User: The target is the protein with UniProt accession O58714.

Target sequence: MRVDLNSDLGESFGRYKLGLDEEVMKYITSANVACGWHAGDPLVMRKTVRLAKENDVQVGAHPGYPDLMGFGRRYMKLTPEEARNYILYQVGALYAFAKAEGLELQHVKPHGALYNAMVKEEDLARAVIEGILDFDKDLILVTLSNSRVADIAEEMGLKVAHEVFADRAYNPDGTLVPRGRPGAVIEDKEEIAERVISMVKDGGIRAINGEWVDLKVDTICVHGDNPKAVEITSYIRKVLEEEGVKIVPMKEFI

Starting antibody Fv, with heavy (HC) and light (LC) chains each numbered sequentially: VH: EVQLLESGGGLVQPGGSLRLSCAASGFTFSDYAMSWVRQAPGKGLEWVSSISGRGGKTYYADSVKGRFTISRDNSKNTLYLQMNSLRAEDTAVYYCAKDLRYYPSGYFDYWGQGTTVTVSS VL: QAVLTQPASLSASPGASASLTCTLRSGINVGTYYIYWYQQKPGSPPQYLLRYKSDSDKQQGSGVPSRFSGSKDASANAGILLISGLQSEDEADYYCMIWHSYAWVFGGGTKLTVL

Structure prediction before any mutation:
């Protein structure tokens, strides 16, 4: 059994610090580096790519809506042409820093409201995938496990990694329960560990209403926002290793 | 070959306690959820309790909550059921069942032969 | 009221078909549940047969003959185990089971007699 661990990094900007990138980098295999639109800036981008290189972590672009004030978590209506070129621009910008460090990009993971909107809007999903394909056909799209987005990407010839969330409750249809709803976020590390093992070994989890949701598991989203998040991430890695799961970058098996 | 062997049944007075054991072999014990299912004489099946592969998640039937405790020792490949405050209604054959999945799924693909618990004064 | 109701007994002839029902109580919709089926012969522990949610989401137990199949009757709020081509060795007790309210719940069982 094998799985990738991914985390959102490079989200500082200017004088503001967000997250514990140096700490979480020790436990992950793939870094989703902010591209300067929802977070990050050129100095942060270069530093984060270098940090990933130093820790032998694969680098991917983490493009989002142009919404620094809202951290890319507010929906923005885009035309297909805007979405396509916003992705191309942001992926290309991060690639410049990866190339400067002698690296290639492994993947693209859309950020925040864009990630969620793609699950619901097929025209948006196609436009984002086109933007990735315009850049490099060998990139891997990270998107919600068993989603229509994953199907569209496969139809369009883009590699896909199915992503799961051990700290989020699922609806029976495989979507995530919105944050702020009762039970939407799981905070107990032992419960998170049980969930991640079920996702990897059983290929699924119980939804918030008790129904079973089948999940394909290529990568698990983990966090490094604060010391508790880093502790949980470390624990997830430890537990997976104890269960005989190989933790390797998605490029090795996608 | 998967094998499940229950033990620890016997005659006990109401209000007493027993601890059932189920020795497992032929599979990686910690990879699979385990369950206890009981059957009273001449009656149907009643699910009692389930436990995930590492023991981090447990479930109980309402009829046994607060009186029974399921546990496992993965270093000994053994499932346990601690039964306290026993009642006449707890008289049954107790089966140990292996789940097909890590998390309790209800796919009980292998069963032991059962151990008999009799609660009588 | 019982969560699952099964007829206590059913008789059918060799070579015929038997349709075993598992009715969910009012307020629980059969359409959203996996219905699990178990067979138990005298003196033996139960054996898993199959589970059924829909024709696209079903699973047959290892080594269970294809003449055992699952379905649902939405108008009766019931899961159905169909056994076609009945053989004498199909004489057994049959239990349905669901996951409801964080518990596995068995039906009362149906004794199938093959005459």
């Amino acid at each position: 059994m094998r799985v990738d661990l991914n985390s959102d990094l490079g989200e500082s900007f200017g004088r503001y610090k967000l997250g514990l990138d140096e700490e979480v980098m020790k436990y992950i295999t793939s870094a989703n580096v902010a591209c300067g639109w929802h977070a990050g800036d050129p100095l942060v981008m270069r530093k984060t790519v270098r940090l990933a290189k130093e820790n032998d972590v694969q680098v991917g672009a983490h493009p989002g809506y142009p919404d620094l004030m809202g951290f890319g978590r507010r929906y923005m209506k885009l035309t297909p042409e805007e979405a396509r070129n916003y992705i191309l621009y942001q992926v290309g910008a991060l690639y410049a820093f990866a190339k400067a460090e002698g690296l290639e990009l492994q993947h693209v993971k859309p950020h925040g409201a864009l990630y969620n909107a793609m699950v619901k809007e097929e025209d948006l999903a196609r436009a984002v995938i086109e933007g990735i394909l315009d850049f490099d056909k060998d990139l891997i799209l990270v998107t919600l496990s068993n989603s229509r987005v994953a199907d569209i990407a496969e139809e369009m010839g883009l590699k896909v990694a199915h992503e799961v969330f051990a700290d989020r409750a699922y609806n029976p249809d495989g979507t995530l329960v919105p944050r702020g709803r009762p039970g939407a976020v799981i905070e107990d590390k032992e419960e998170i560990a049980e969930r991640v093992i079920s996702m990897v070994k059983d290929g699924g989890i119980r939804a918030i209403n008790g129904e079973w949701v089948d999940l394909k598991v290529d990568t698990i989203c983990v966090h490094g926002d604060n010391p508790k998040a880093v502790e949980i991430t470390s624990y997830i890695r430890k537990v997976l290793e104890e269960e005989g799961v190989k933790i390797v970058p998605m490029k090795e098996f996608i | 070959e998967v094998q499940l062997l229950e033990s620890g049944g016997g005659l006990v007075q109401p209000g007493g306690s027993l601890r059932l054991s189920c020795a497992a072999s032929g599979f990686t014990f910690s990879d699979y959820a385990m369950s206890w299912v009981r059957q009273a004489p001449g009656k149907g099946l009643e699910w009692v309790s389930s436990i995930s592969g590492r023991g981090g998640k447990t479930y109980y039937a309402d009829s046994v909550k607060g009186r029974f405790t399921i546990s496992r020792d993965n270093s000994k490949n053994t499932l346990y059921l601690q039964m306290n405050s026993l009642r006449a209604e707890d008289t049954a054959v107790y089966y140990c069942a292996k789940d097909l999945r890590y998390y309790p799924s209800g796919y009980f693909d292998y069963w032991g032969q059962g151990t008999t618990v009799t609660v009588s004064s | 009221q019982a969560v699952l109701t099964q007829p206590a007994s059913l008789s059918a002839s060799p070579g015929a078909s038997a349709s075993l029902t598992c009715t969910l109580r009012s307020g629980i919709n059969v359409g959203t549940y996996y219905i699990y089926w178990y067979q138990q012969k005298p003196g033996s522990p139960p054996q898993y047969l199959l589970r059924y949610k829909s024709d696209s989401d079903k699973q047959q137990g290892s080594g269970v003959p294809s003449r055992f199949s699952g379905s649902k009757d939405a108008s009766a709020n019931a899961g159905i185990l169909l056994i076609s081509g009945l053989q004498s060795e199909d004489e057994a007790d049959y239990y349905c089971m669901i996951w409801h309210s964080y518990a596995w719940v068995f039906g009362g069982g149906t004794k199938l007699t093959v005459l």

Reply: All structures and binding effects here are computed predictions, not measurements.

User: HC Y103, in CDR-H3, rests against target S198 and R206, and its backbone hydrogen-bonds to D202. In which direction does HC Y103W push binding?

Reply: Upward, as predicted, making this design the current lead. Tryptophan keeps those contacts and adds target E194, R195, I205 and W212. Its larger ring probably covers more of this helix and the neighbouring strands.

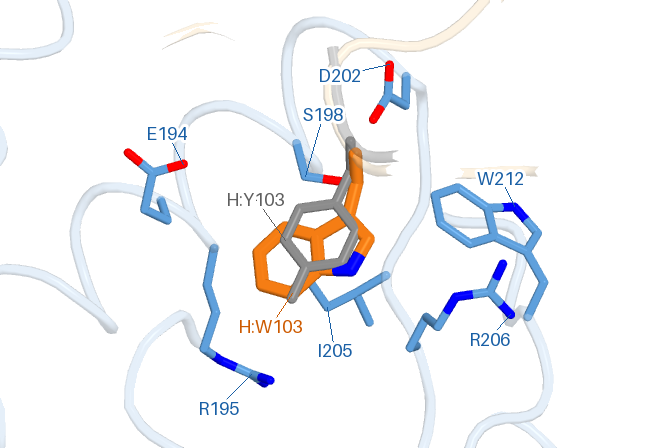
HC Y103W, with the old side chain gray, the new one orange, and target residues including E194, R195 and W212 blue. These views use one predicted model apiece and draw its polar contacts as dashes; the text counts only contacts that most of the models share.

User: HC W103Y/LC T32K/LC Y34Q reverses that substitution and alters CDR-L1, where T32 grazes target E211 and Y34 has no steady contact. Would it bind better or worse than the current lead?

Reply: Neither; predicted binding is about the same, and the lead stays. HC Y103 returns to its smaller footprint, LC K32 only grazes target E211, and LC Q34 brushes W212. The contacts don't explain why losing tryptophan costs so little.

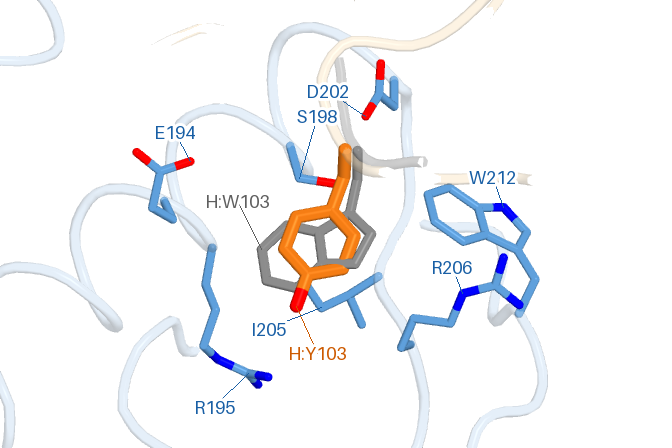
HC W103Y beside target S198, D202 and R206.

User: HC W103Y/HC S105T/LC Y34E also replaces the tryptophan and LC Y34, along with a CDR-H3 serine that skims target R206. Does it leave binding unchanged?

Reply: No, predicted binding goes up, and all three substitutions carry forward. HC T105 settles against target W212, although HC Y103 covers less surface and LC W99 loses a hydrogen bond to the target's G210 backbone. LC E34 finds no stable partner. Threonine's extra methyl may help, but its share isn't isolated.

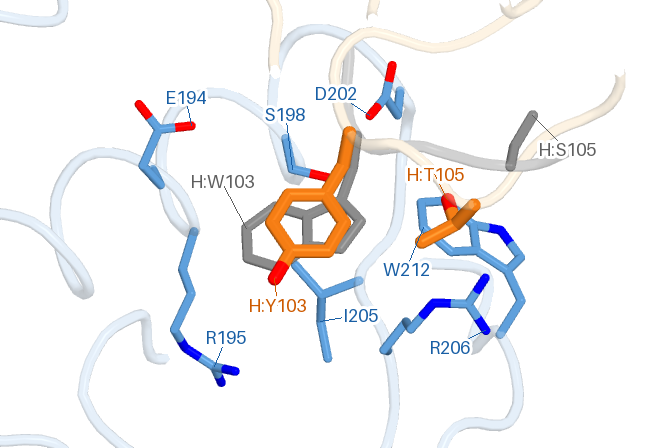
HC W103Y/HC S105T near target D202, R206 and W212.

User: HC R54, in CDR-H2, forms salt bridges with target E242 and E243, HC P104 grazes R206, and HC T105 meets W212. Which way does HC R54N/P104W/T105W push binding?

Reply: Steeply downward in the prediction, so it is dropped. The antibody cannot be placed reliably. Removing the charge pairs and crowding CDR-H3 with two large rings are both plausible causes.

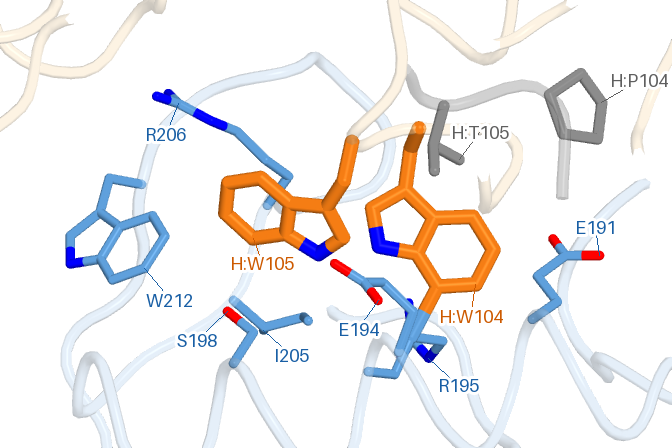
HC P104W/T105W, with the old binder overlaid on the new pose, near target E194, R206 and W212.

User: HC T105S/Y107A trims the threonine against target W212 and a CDR-H3 tyrosine with no steady target contact. Better or worse than the current lead?

Reply: Worse, by prediction, so the lead holds. HC S105 trades the W212 contact for a backbone hydrogen bond to target R206. HC Y107 may support the loop's shape, though the two effects aren't separated.

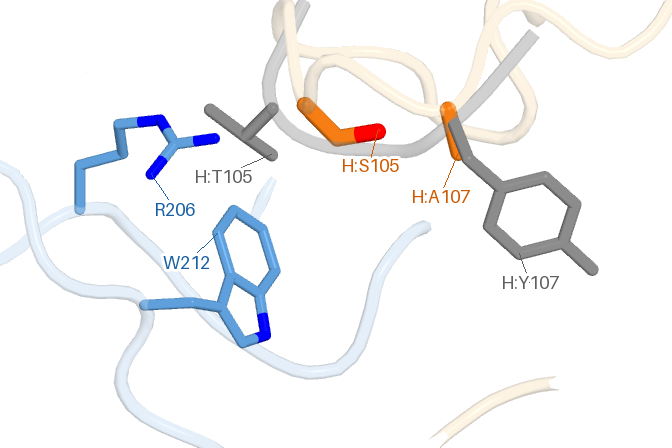
HC T105S/Y107A with target R206 and W212.

User: HC T105S/LC S101R pairs the same trim with a change at a CDR-L3 serine that has no lasting target contact. Is binding unchanged?

Reply: No, modelled binding falls sharply, and the design is set aside. HC S105 merely brushes target R206, and LC R101 engages nothing steadily. The contacts don't account for so large a fall; the added positive charge may contribute.

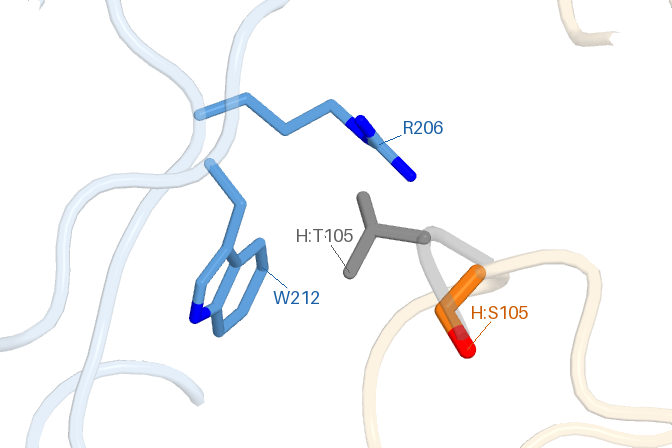
HC T105S beside target R206 and W212.

User: HC S35, in CDR-H1, and LC S101 lack steady target contacts, while LC Y102 just reaches target I208. In which direction does HC S35H/LC S101D/LC Y102S push binding?

Reply: Upward in the model, and this becomes the current lead. None of the new residues touches the target consistently, so any explanation is indirect, perhaps loop shape or overall charge.

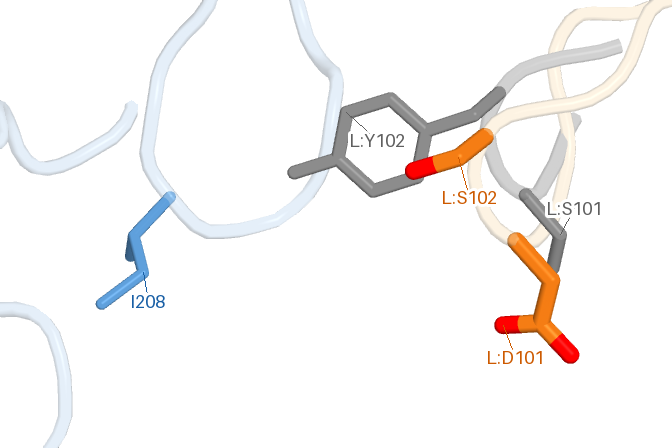
LC S101D/Y102S with target I208.

User: HC T105 still lies against target W212, and LC H100, in CDR-L3, has no regular target partner. Would HC T105S/LC H100P bind better or worse?

Reply: Neither; it is predicted to bind about as well and isn't kept. HC S105 grazes target R206. LC E34 gains a salt bridge to R206, but HC R101 brings a like charge near it, and HC Y102 loses its packing against target S198. These shifts may cancel.

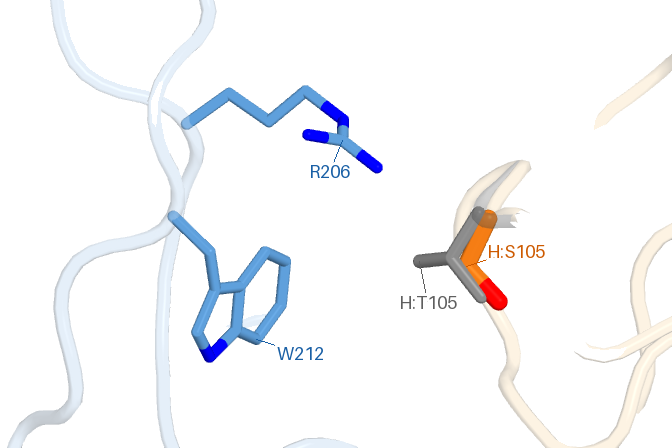
HC T105S near target R206 and W212.

User: HC S50A/T105S combines that threonine substitution with one at a CDR-H2 serine lacking steady target contact. Does it leave binding unchanged?

Reply: Yes, essentially unchanged in the prediction, so the lead stays. HC A50 gains no contact, and HC S105 leaves target W212 and skims R206. The threonine's contact appears dispensable here.

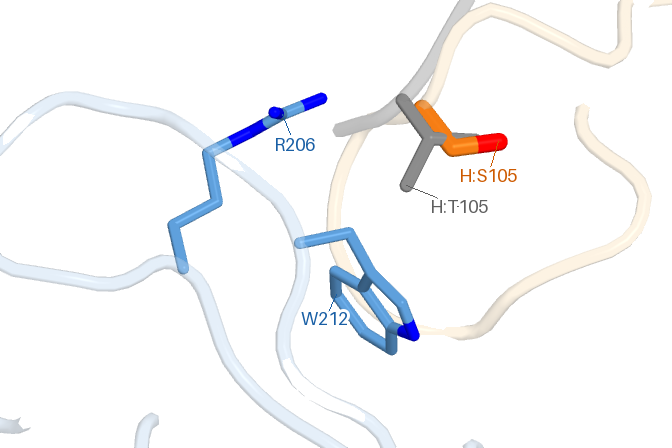
HC T105S shown against target R206 and W212.

User: HC T105 presses on target W212, which LC E34 now lightly touches. Which way does HC T105N/LC E34K push binding?

Reply: Nowhere; predicted binding stays put, as does the lead. Both new residues graze target W212, and HC N105 also grazes R206. LC K53 loses its salt bridge to target E211, and LC W99 its packing against G210. Tolerance of the charge reversal suggests LC position 34 needn't be acidic.

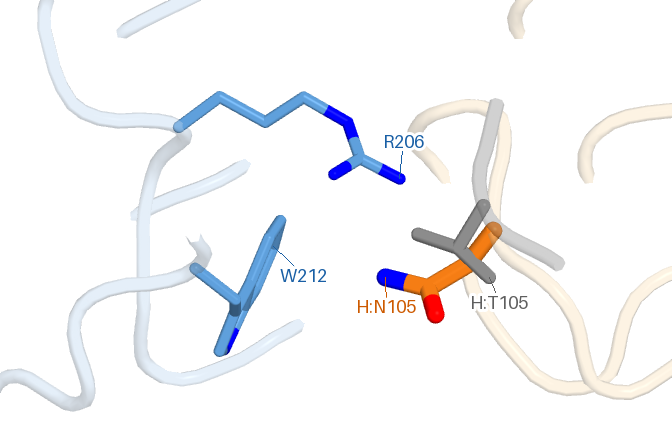
HC T105N with target R206 and W212.

User: HC S52, in CDR-H2, hydrogen-bonds to target E194, while HC T105 contacts W212. Would HC S52T/T105S bind better or worse than the current lead?

Reply: Slightly better, as modelled, and both substitutions are kept. HC T52 retains the hydrogen bond and also nestles against target E194, as HC Y103 now does; HC S105 brushes R206. Threonine at HC 52 plausibly helps by adding a methyl while preserving the hydroxyl, though it isn't tested alone.

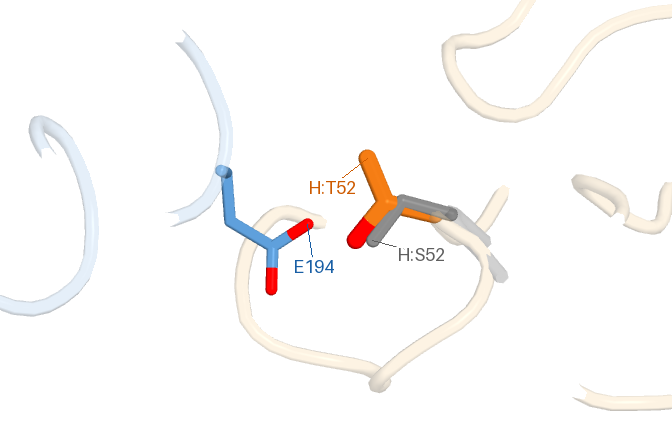
HC S52T beside target E194.

User: HC A33G/S50A/T52S removes that methyl beside target E194 and shrinks two residues without steady target contacts, in CDR-H1 and CDR-H2. Is binding unchanged?

Reply: No, predicted binding goes down, so the lead stands. HC S52 keeps the hydrogen bond, but neither it nor HC Y103 packs against target E194, although HC K57 now does. LC W99 also slips from target G210. Smaller side chains may leave the loops less well supported.

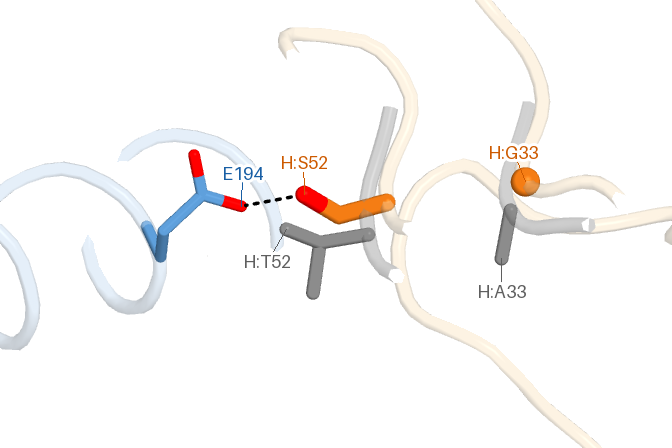
HC A33G/T52S with target E194.

User: HC D31, in CDR-H1, forms a salt bridge with target K201 but sits near the like-charged E243. The backbone of HC G56, in CDR-H2, hydrogen-bonds to target E194, and LC K53, in CDR-L2, pairs with E211. Where does HC D31Y/HC G56E/LC K53N push binding?

Reply: Far downward, by prediction, and it is discarded. No dependable pose emerges. Removing two salt bridges while placing an acid near target E194 could explain this, but the blame can't be divided.

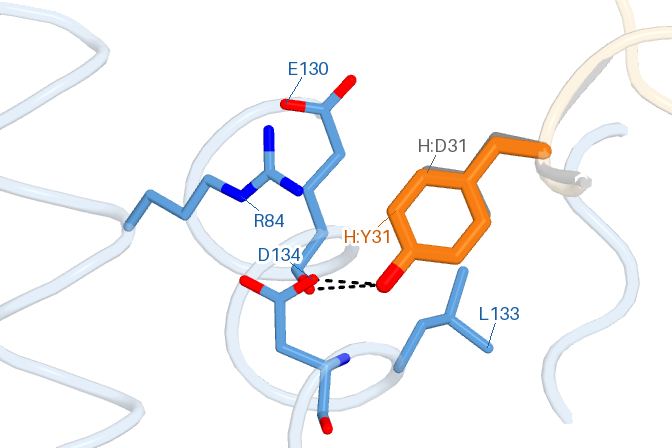
HC D31Y, with the old binder overlaid on the new pose, near target R84, E130, L133 and D134.

User: HC Y103 now lies against target E194 and S198, with its backbone bonded to D202. Would HC Y103W bind better or worse in this setting?

Reply: Slightly better in the prediction, so it becomes the current lead. Tryptophan adds target R195 and W212, and the HC P104 backbone gains a hydrogen bond to R206, while HC T52 loses its packing against E194. The broader ring again seems to suit this surface.

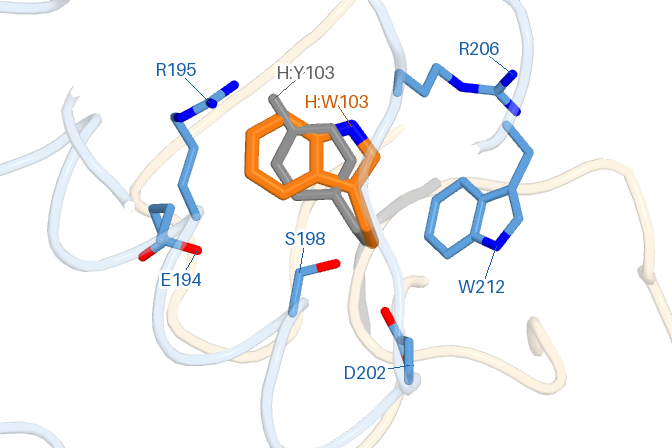
HC Y103W among target E194, R195, S198 and W212.

User: HC T52S/Y59W/W103Y replaces that ring, the threonine bonded to target E194, and a CDR-H2 tyrosine without steady target contact. Does it leave binding unchanged?

Reply: No, computed binding drops, and the lead is retained. HC Y103 gives up target E194, R195 and W212, HC S52 keeps its bond, and HC W59 adds no contact. HC R54 swaps its salt bridge with target E242 for ones with E190 and E194. The smaller ring at HC 103 is a likely contributor.

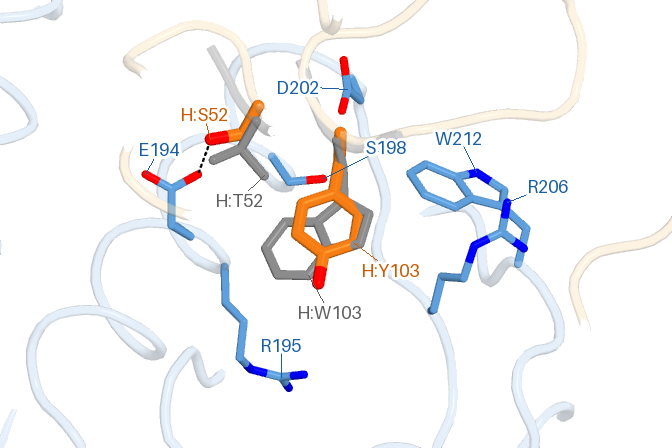
HC T52S/W103Y near target E194, R195, S198 and W212.

User: LC W99, in CDR-L3, leans on target R206 and G210. In which direction does LC W99Y push binding?

Reply: Nowhere appreciable in the model, so the lead stays. Tyrosine keeps both contacts, while HC K57 reaches target E194 and HC W103 reaches R206. Either aromatic ring apparently suffices.

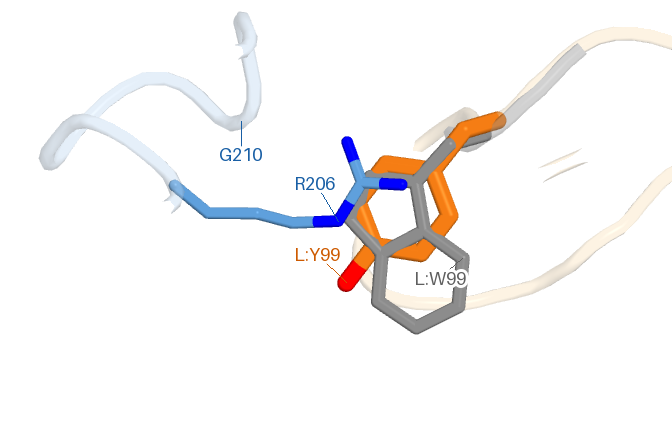
LC W99Y beside target R206 and G210.

User: HC G56Y/LC W99Y/LC W104Q repeats that swap and replaces both the glycine bonded to target E194 and a CDR-L3 tryptophan resting on R206. Better or worse than the current lead?

Reply: Neither; expected binding is about the same, and it isn't adopted. HC Y56 keeps the backbone bond, hydrogen-bonds to target D188, and spreads over D188, E190, E191 and E194. LC Y99 holds its contacts, but LC Q104 leaves target R206 and HC W103 loses W212. The gains may offset the losses.

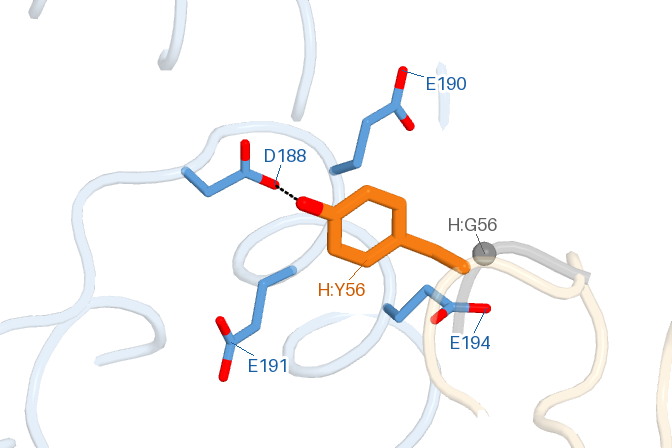
HC G56Y with target D188, E190, E191 and E194.

User: Which design is best overall, and what does this target want from a binder?

Reply: The best carries HC S35H/S52T/Y103W and LC Y34E/S101D/Y102S, and is predicted to bind far better than the start, with a confidently modelled interface.

Its sequence: VH: EVQLLESGGGLVQPGGSLRLSCAASGFTFSDYAMHWVRQAPGKGLEWVSSITGRGGKTYYADSVKGRFTISRDNSKNTLYLQMNSLRAEDTAVYYCAKDLRYWPSGYFDYWGQGTTVTVSS VL: QAVLTQPASLSASPGASASLTCTLRSGINVGTYEIYWYQQKPGSPPQYLLRYKSDSDKQQGSGVPSRFSGSKDASANAGILLISGLQSEDEADYYCMIWHDSAWVFGGGTKLTVL

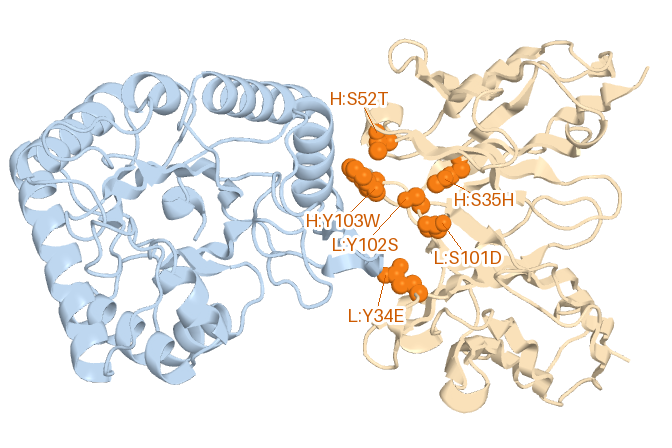
The whole final complex, with the target pale blue, the binder pale orange, and side chains that differ from the start as orange spheres.

The predictions favor CDR-H3 aromatics across the target helix bearing E194, S198 and D202. HC Y102 hydrogen-bonds to E194, and the backbones of HC 102 and 103 both bond to D202. Tryptophan at HC 103 has the clearest support, improving predicted binding twice as a lone substitution. A small hydroxyl side chain at HC 52, possibly best as threonine, joins the HC G56 backbone in holding target E194.

Complementary charges surround this centre: HC R54 with target E242 and E243, HC D31 with K201, and LC K53 with E211. On the target's strands, HC R101 meets W212, LC W104 meets R206, and either tryptophan or tyrosine at LC 99 covers R206 and G210. HC 105 accepts small polar residues.

The predictions disfavor combinations that remove those charged residues while adding bulk at HC 104 and 105 or an acid at HC 56. They also suggest caution with arginine at LC 101 and with shrinking possible loop supports such as HC A33 and HC Y107, though each appears only alongside other substitutions.